# Reshaping a nanobody against Enr17x_48820

The surface this nanobody covers combines the loops and strands near the target's N-terminus with a neighbouring helix. The target is UPF0235 protein Enr17x_48820, from Planctomycetaceae. All structures and outcomes here are computed predictions, and real binding may differ.

Target: MTTDLQLEFDGTAVLLPVRAQPKSSKNRIDGIHDGRLKVCVTQAPEKGKANKALLKVIKDGLNLRRSQIELHKGETAGLKVFRITEITPDELHQKIRDALNKSG

Starting binder: QVQLQESGGGLVQAGGSLRLSCAASGTVSSNYNAGWYRQAPGKQREWVAGINGKGKTAYADFVKGRFTISRDNAKNTVFLQMNSLKPEDTAVYYCNRLVVSLDPGDSPWGKGTQVTVSS

Structure prediction before any mutation:
Amino acid sequence: MTTDLQLEFDGTAVLLPVRAQPKSSKNRIDGIHDGRLKVCVTQAPEKGKANKALLKVIKDGLNLRRSQIELHKGETAGLKVFRITEITPDELHQKIRDALNKSG
Amino acid sequence: QVQLQESGGGLVQAGGSLRLSCAASGTVSSNYNAGWYRQAPGKQREWVAGINGKGKTAYADFVKGRFTISRDNAKNTVFLQMNSLKPEDTAVYYCNRLVVSLDPGDSPWGKGTQVTVSS
């Protein structure tokens, strides 16, 4: 049984698979579910608003600059992929572990 | 839980070739994503090449055309074929599976294998 989050390459960028949970009580990075990072936002799943909120929660939670992160896939889906640049996979790995340890 | 073991490094003359191996043991998904990295003395660790679970590959610009990443999923092993080696390729080479694990003892890094290219 594994709760591992699988990252992927896109050249020198790293792809981060995310499971979005809109209409949550709190904005937070909430764990790893089925190989994806679960991210909760309070916004309704209205197109555009939830995506912007998700990006902000991930950016802030992983301590990234806005220029490093963009929505790559899943614009209208609950399963999304974000593309993160100017970071090594080792750095991203540590940022994710730190965020999950501090998600209280 | 998952342990990585790099091998295949050594001393080689410029223009020569080496084939690095990265074997994973323990419980792994059959088609894990993996990458090769290197670190020369006094420099930061840098990405060299990657391969995903479906076999798609990518390479750093400095490596294009000289190195080839591949995998044997039956043996849970990823390879880096290194041709036309240059002295600037001298470094410790590490493999990394691109997995974030919540298990506290689990490390994405192996111990590395030294590659030394003489001029």

Numbering runs sequentially along each chain, not by an antibody scheme. Each round makes its swaps in the current lead, initially the starting binder.

## A34->G/L102->F

The binder's A34 grazes target F9, and its L102 rests on target I32. Does A34->G/L102->F leave the target bound more firmly?

No, far less firmly, the model predicts, and it finds no reliable pose. Added flexibility or the bulkier ring could be responsible. The lead stays.

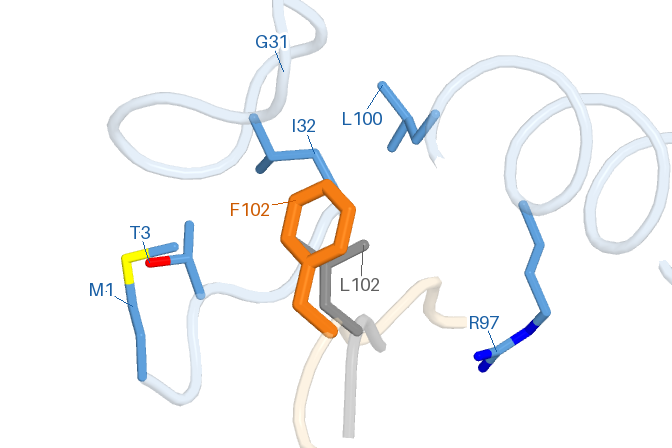
L102->F near target I32 and L100, with the old side chain gray, the new one orange and target residues blue. Each close-up shows one of several predicted models, with close polar atoms joined by dashes; the text counts only contacts that most of the models share.

## V99->G

Binder V99, in CDR3, lies against target D4. Is V99->G a favourable change?

No, it is predicted to be unfavourable, with no dependable pose, and is dropped. Glycine removes the side chain and probably loosens a stretch whose neighbours hydrogen-bond to the target's backbone.

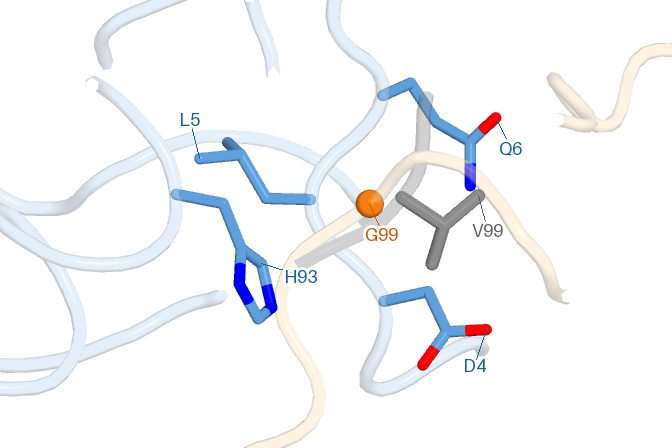
V99->G beside target D4, L5 and Q6.

## Y32->N/L98->F

Binder Y32 brushes target Q6. Binder L98 pairs backbones with target L7 and nestles among L7, F9 and P89. What would you anticipate from Y32->N/L98->F?

A predicted decline, so the lead stands. The placement becomes uncertain; phenylalanine may crowd the site, though losing the tyrosine could also matter.

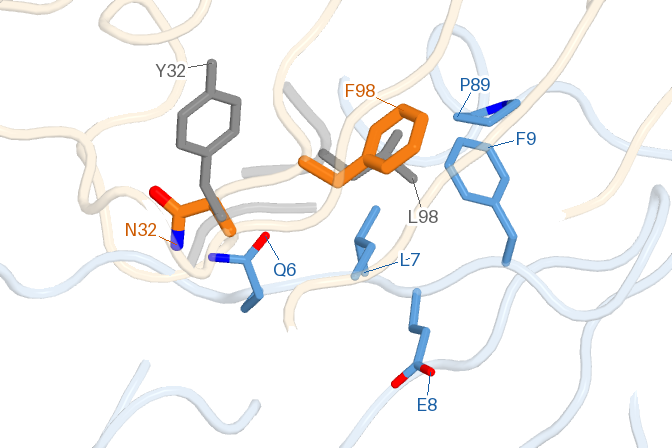
Y32->N/L98->F overlaid on the earlier pose, near target Q6, L7, F9 and P89.

## A34->P/L102->I

Binder A34 and L102 still sit by target F9 and I32, respectively. Is binding gained or reduced with A34->P/L102->I?

Reduced, by prediction, without a trustworthy pose, and neither swap is kept. Proline may distort the backbone, or isoleucine may fit differently.

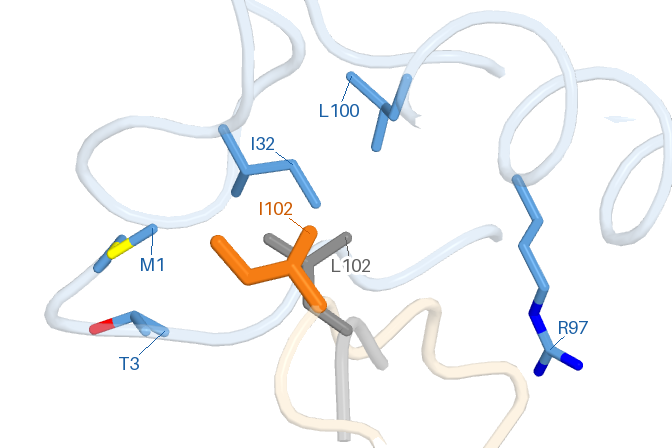
L102->I near target T3, I32 and L100.

## I51->A

Binder I51, in CDR2, only skims target F9. Does I51->A hurt or help?

Neither, the model suggests, and the lead stays. Alanine skims F9 too, so the larger side chain seems dispensable. Binder K56 gains a salt bridge to target D10 without evident benefit.

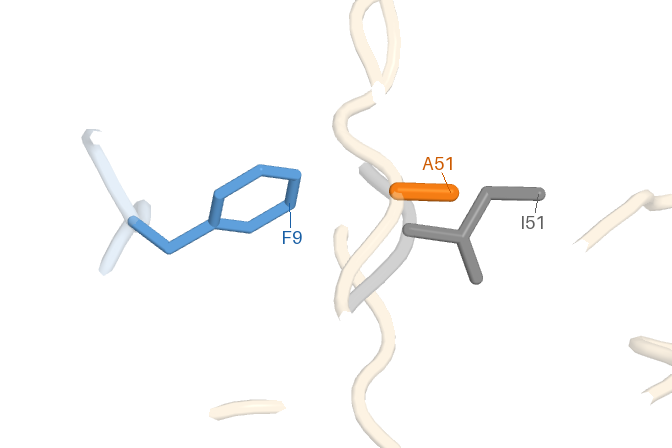
I51->A beside target F9.

## I51->T/L102->Y

Binder I51 lies at the edge of target F9, and L102 covers target I32. Would I51->T/L102->Y give a firmer hold?

No, a weaker one is predicted, and the pair is discarded. Threonine still grazes F9, while tyrosine trades packing on I32 for a hydrogen bond to its backbone. That may be a poor exchange, though neither swap is isolated.

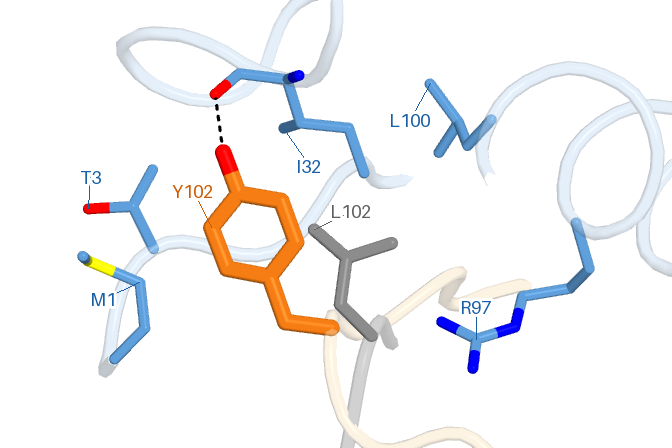
L102->Y near target I32, R97 and L100.

## N33->G/G35->F

Binder N33 leans on target Q6 and hydrogen-bonds to the L7 backbone, while binder G35 hardly reaches target F9. Could you say whether N33->G/G35->F is favourable?

It is computed to be neutral and is not adopted. G33 has no lasting contact. F35 meets target P89 and D90, as binder Y37 leaves P89. Gains and losses may cancel.

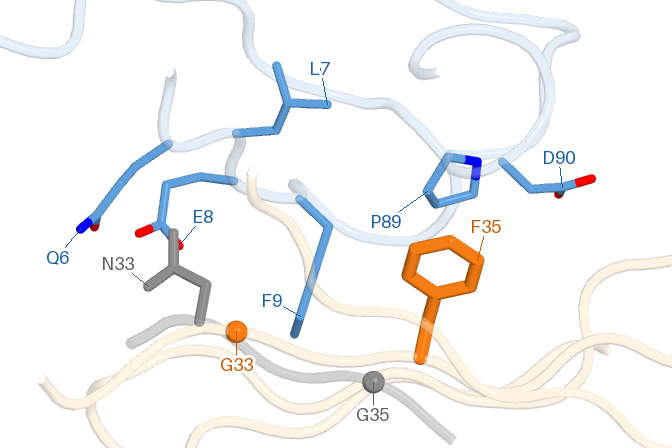
N33->G/G35->F near target Q6, L7, P89 and D90.

## D103->Q

Binder D103 makes glancing contact with the target's R97. If you tried D103->Q, what would you expect?

Essentially no predicted change, so the lead remains. Glutamine has no steady partner, suggesting that this charge contributes little. The binder's own R97 gains a backbone hydrogen bond to target Q6.

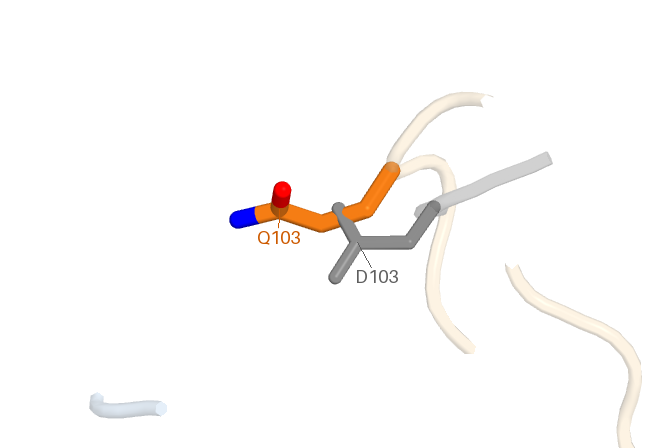
D103->Q, with no target residue close enough to draw.

## S29->A

Binder S29, in CDR1, has no lasting target contact. Does S29->A gain binding or lose it?

Neither: predicted binding is unchanged, as is the lead. Alanine also makes no steady contact, so the hydroxyl probably matters little.

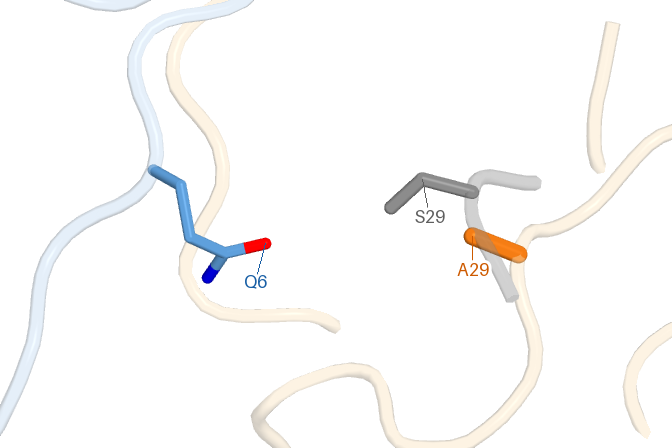
S29->A near target Q6.

## G35->S/L102->D

Binder G35 is just within reach of target F9, and L102 sits against target I32. Would you say G35->S/L102->D hurts or helps?

It hurts in the prediction, leaving the pose unresolved, and is dropped. A charge beside nonpolar I32 is plausibly costly, but serine may share the blame.

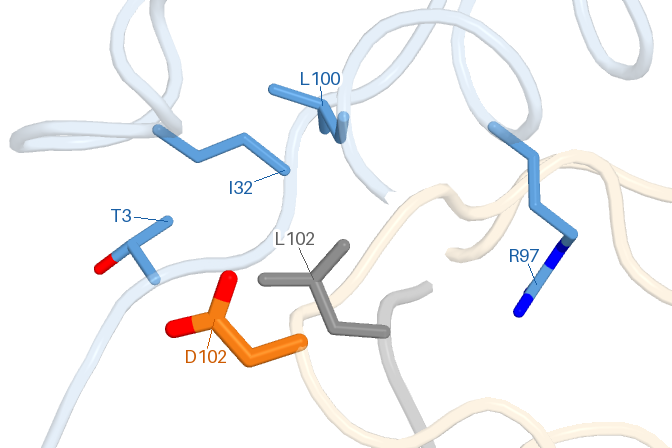
L102->D near target I32, R97 and L100.

## N52->S/A58->L

In CDR2, binder N52 touches and hydrogen-bonds to target E8, while A58 grazes target G11. Is the target held more firmly with N52->S/A58->L?

Yes, far more firmly by prediction, and this becomes the current lead. S52 keeps a hydrogen bond to E8 and lies against F9, while L58 reaches target F9, T12 and P89. Covering this largely nonpolar patch probably helps, though the swaps cannot be credited separately.

The pose also shifts. Binder Y37 exchanges target P89 for a hydrogen bond to D90, binder W47 leaves T12 for T88 and D90, and binder L98 loses its backbone bond to L7.

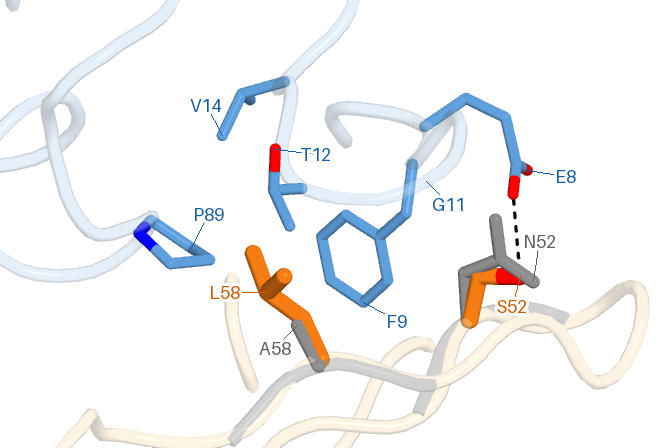
N52->S/A58->L by target E8, F9, T12 and P89, with the old binder overlaid on the new pose.

## V99->I/D103->S

Binder V99 now contacts target D4 and Q6, and D103 brushes target T2. Is V99->I/D103->S a favourable move?

It is predicted to be neutral and is not kept. Isoleucine retains Q6 alone, and serine skims target T3. Position 99 apparently accepts another branched side chain.

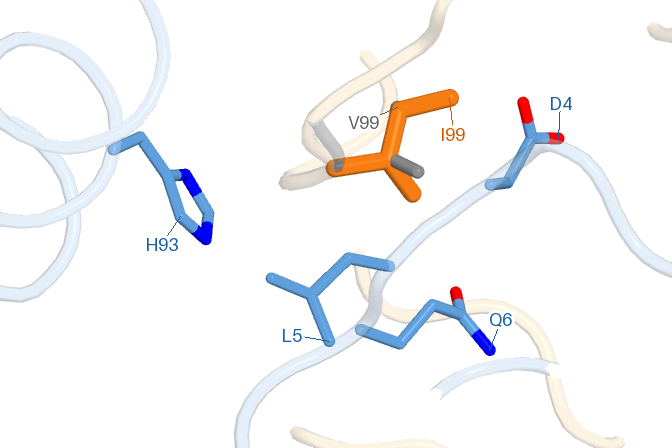
V99->I beside target D4 and Q6.

## R97->G/D103->Y

Binder R97 forms a salt bridge with target D4, and D103 lies at the fringe of target T2. What outcome would you anticipate for R97->G/D103->Y?

A steep predicted decline, so the lead holds. Neither new residue keeps a steady contact, and binder Y37 loses target D90, although L102 gains target T3. The missing salt bridge is the likelier cause, since other swaps at 103 are tolerated.

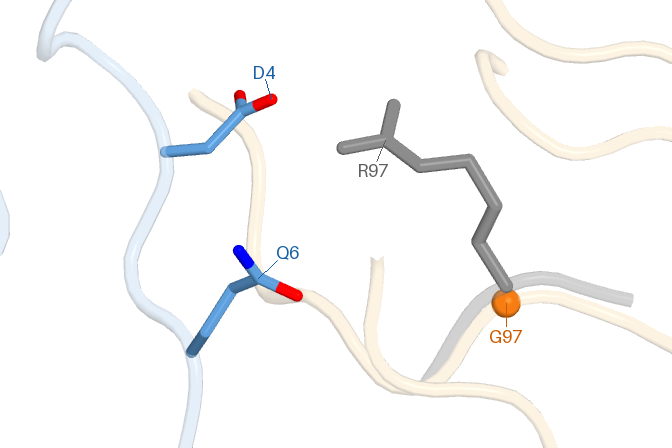
R97->G near target D4 and Q6.

## L98->N/D103->S

Binder L98 rests against target P89 and H93, while D103 scarcely meets target T2. Is binding gained or reduced with L98->N/D103->S?

Sharply reduced, the model predicts, and the pair is dropped. N98 touches and hydrogen-bonds to H93 but loses P89, S103 has no steady partner, and binder Y37 loses target D90. Because D103->S appeared in a neutral round, suspicion falls on replacing nonpolar leucine.

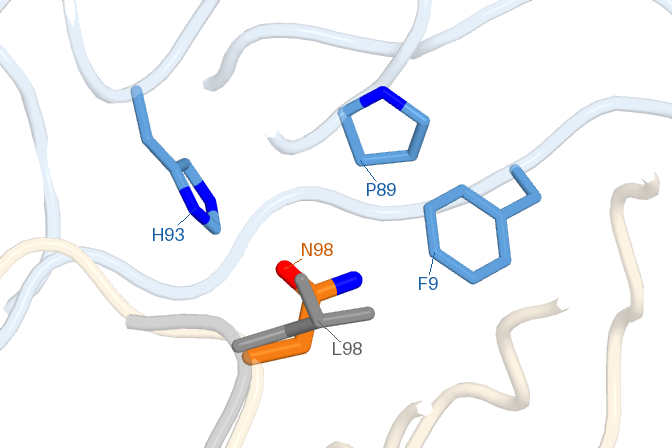
L98->N among target F9, P89 and H93.

## K56->Y

Binder K56 lies along target F9. Does K56->Y help or hurt?

It is expected to hurt, so lysine stays. Tyrosine also lies against F9, and the contacts do not explain the difference.

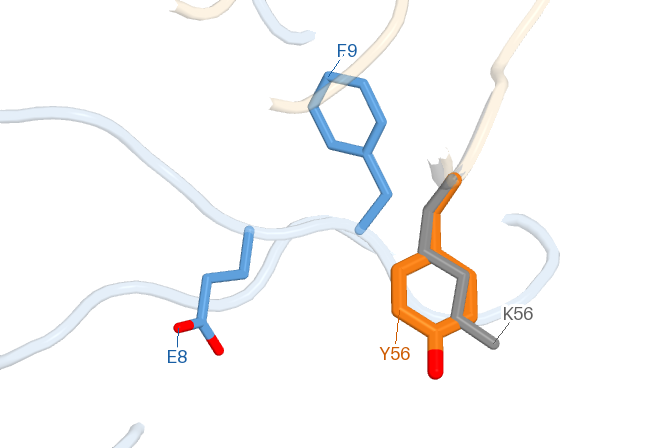
K56->Y beside target E8 and F9.

## Y32->H/N33->L

Binder Y32 grazes target Q6. Binder N33 rests on Q6 and hydrogen-bonds to both it and the L7 backbone. Does Y32->H/N33->L tighten the grip?

No, the predicted grip is much weaker, with no convincing pose, and the lead stands. Leucine cannot make asparagine's side-chain hydrogen bond. Yet N33->G was tolerated alongside G35->F, so leucine's bulk or the loss of Y32 may matter too.

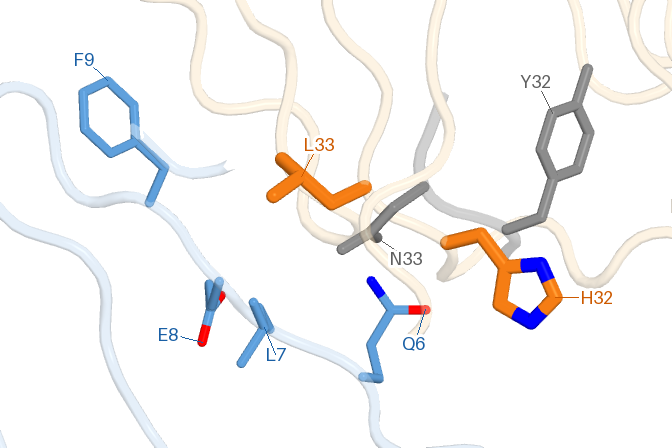
Y32->H/N33->L near target Q6, L7 and E8.

## V100->K/S101->R

Binder V100 pairs backbones with target L5 and tucks among L5, I32, H93 and I96. Binder S101 hydrogen-bonds to target D4. Would you call V100->K/S101->R favourable?

It is strongly unfavourable in the model, which cannot settle on a pose, and is discarded. Lysine probably suits this greasy pocket poorly, although arginine may also interfere.

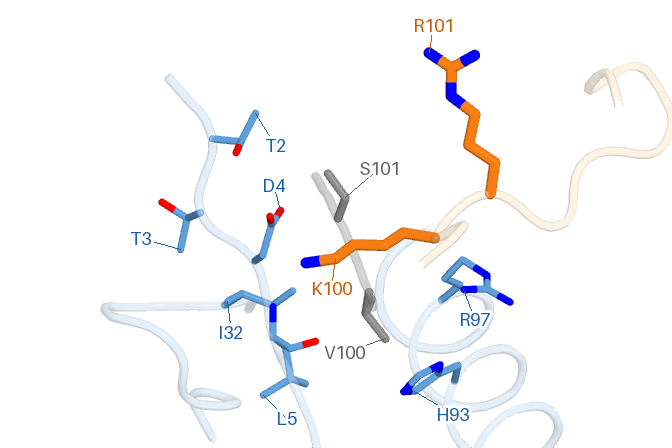
V100->K/S101->R overlaid on the earlier pose, near target D4, L5, I32 and H93.

## L58->I

Binder L58 covers target F9, T12 and P89. What would you expect from L58->I?

A predicted improvement, making this the current lead. Isoleucine touches the same residues, while binder V100 loses target I32. The contacts do not explain the gain; branching nearer the backbone may simply fit better.

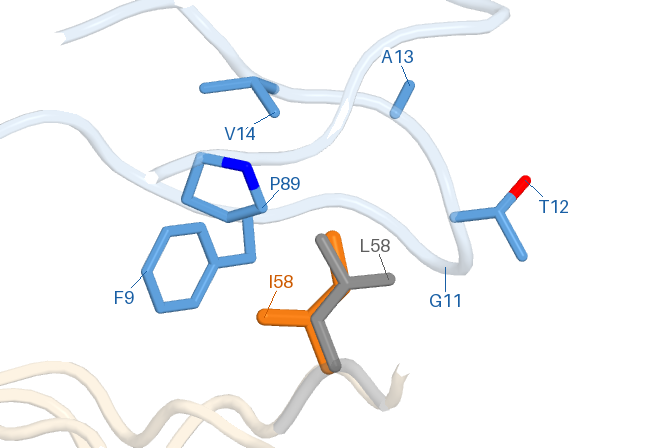
L58->I against target F9, T12 and P89.

## N31->Q/L102->W

Binder N31 hydrogen-bonds through its backbone to target Q6, and L102 leans on target I32. Is binding gained or lost with N31->Q/L102->W?

The model predicts a loss, so neither swap stays. Q31 only brushes Q6 and W102 has no steady contact, though binder V100 regains I32. Either lost interaction could account for it.

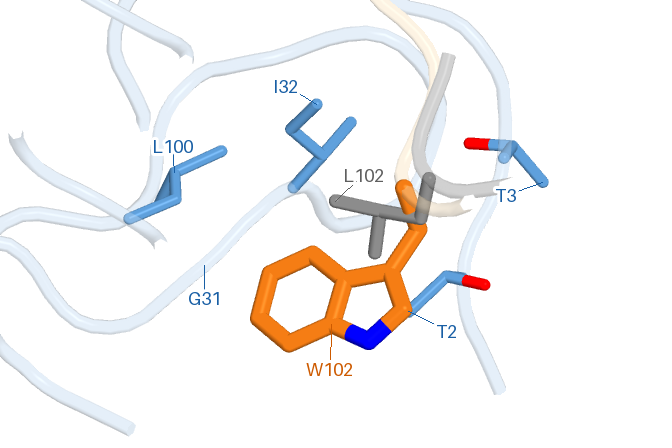
L102->W near target T3, I32 and L100.

## What this target wants

The best design carries N52->S/A58->I. It has a confidently modelled interface and is predicted to bind far better than the start.

Final binder: QVQLQESGGGLVQAGGSLRLSCAASGTVSSNYNAGWYRQAPGKQREWVAGISGKGKTIYADFVKGRFTISRDNAKNTVFLQMNSLKPEDTAVYYCNRLVVSLDPGDSPWGKGTQVTVSS

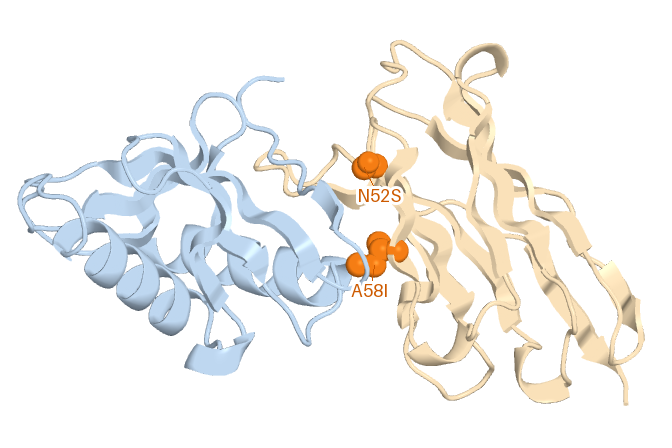
The final complex, target pale blue and binder pale orange, with side chains that differ from the start as orange spheres.

The predictions favour nonpolar cover over target F9, T12 and P89, with isoleucine preferred to leucine at binder 58. Nearby, they favour small, polar S52 bonding to target E8, lysine over tyrosine at 56, and framework W47 against target T88, P89 and D90.

In CDR3, they favour aliphatic side chains: L98 against target F9, P89 and H93, valine or isoleucine at 99, V100 against target L5, H93 and I96, and L102 on target I32. Polar contacts complete the interface, with binder R97 and S101 engaging target D4, and binder N31 and N33 holding the Q6 and L7 stretch.

They discourage glycine at binder 99 and, less certainly because the swaps came in pairs, glycine at 97, polar or aromatic residues at 98, charge at 100, and replacing Y32, A34 or L102. Binder positions 29, 51 and 103 appear more forgiving.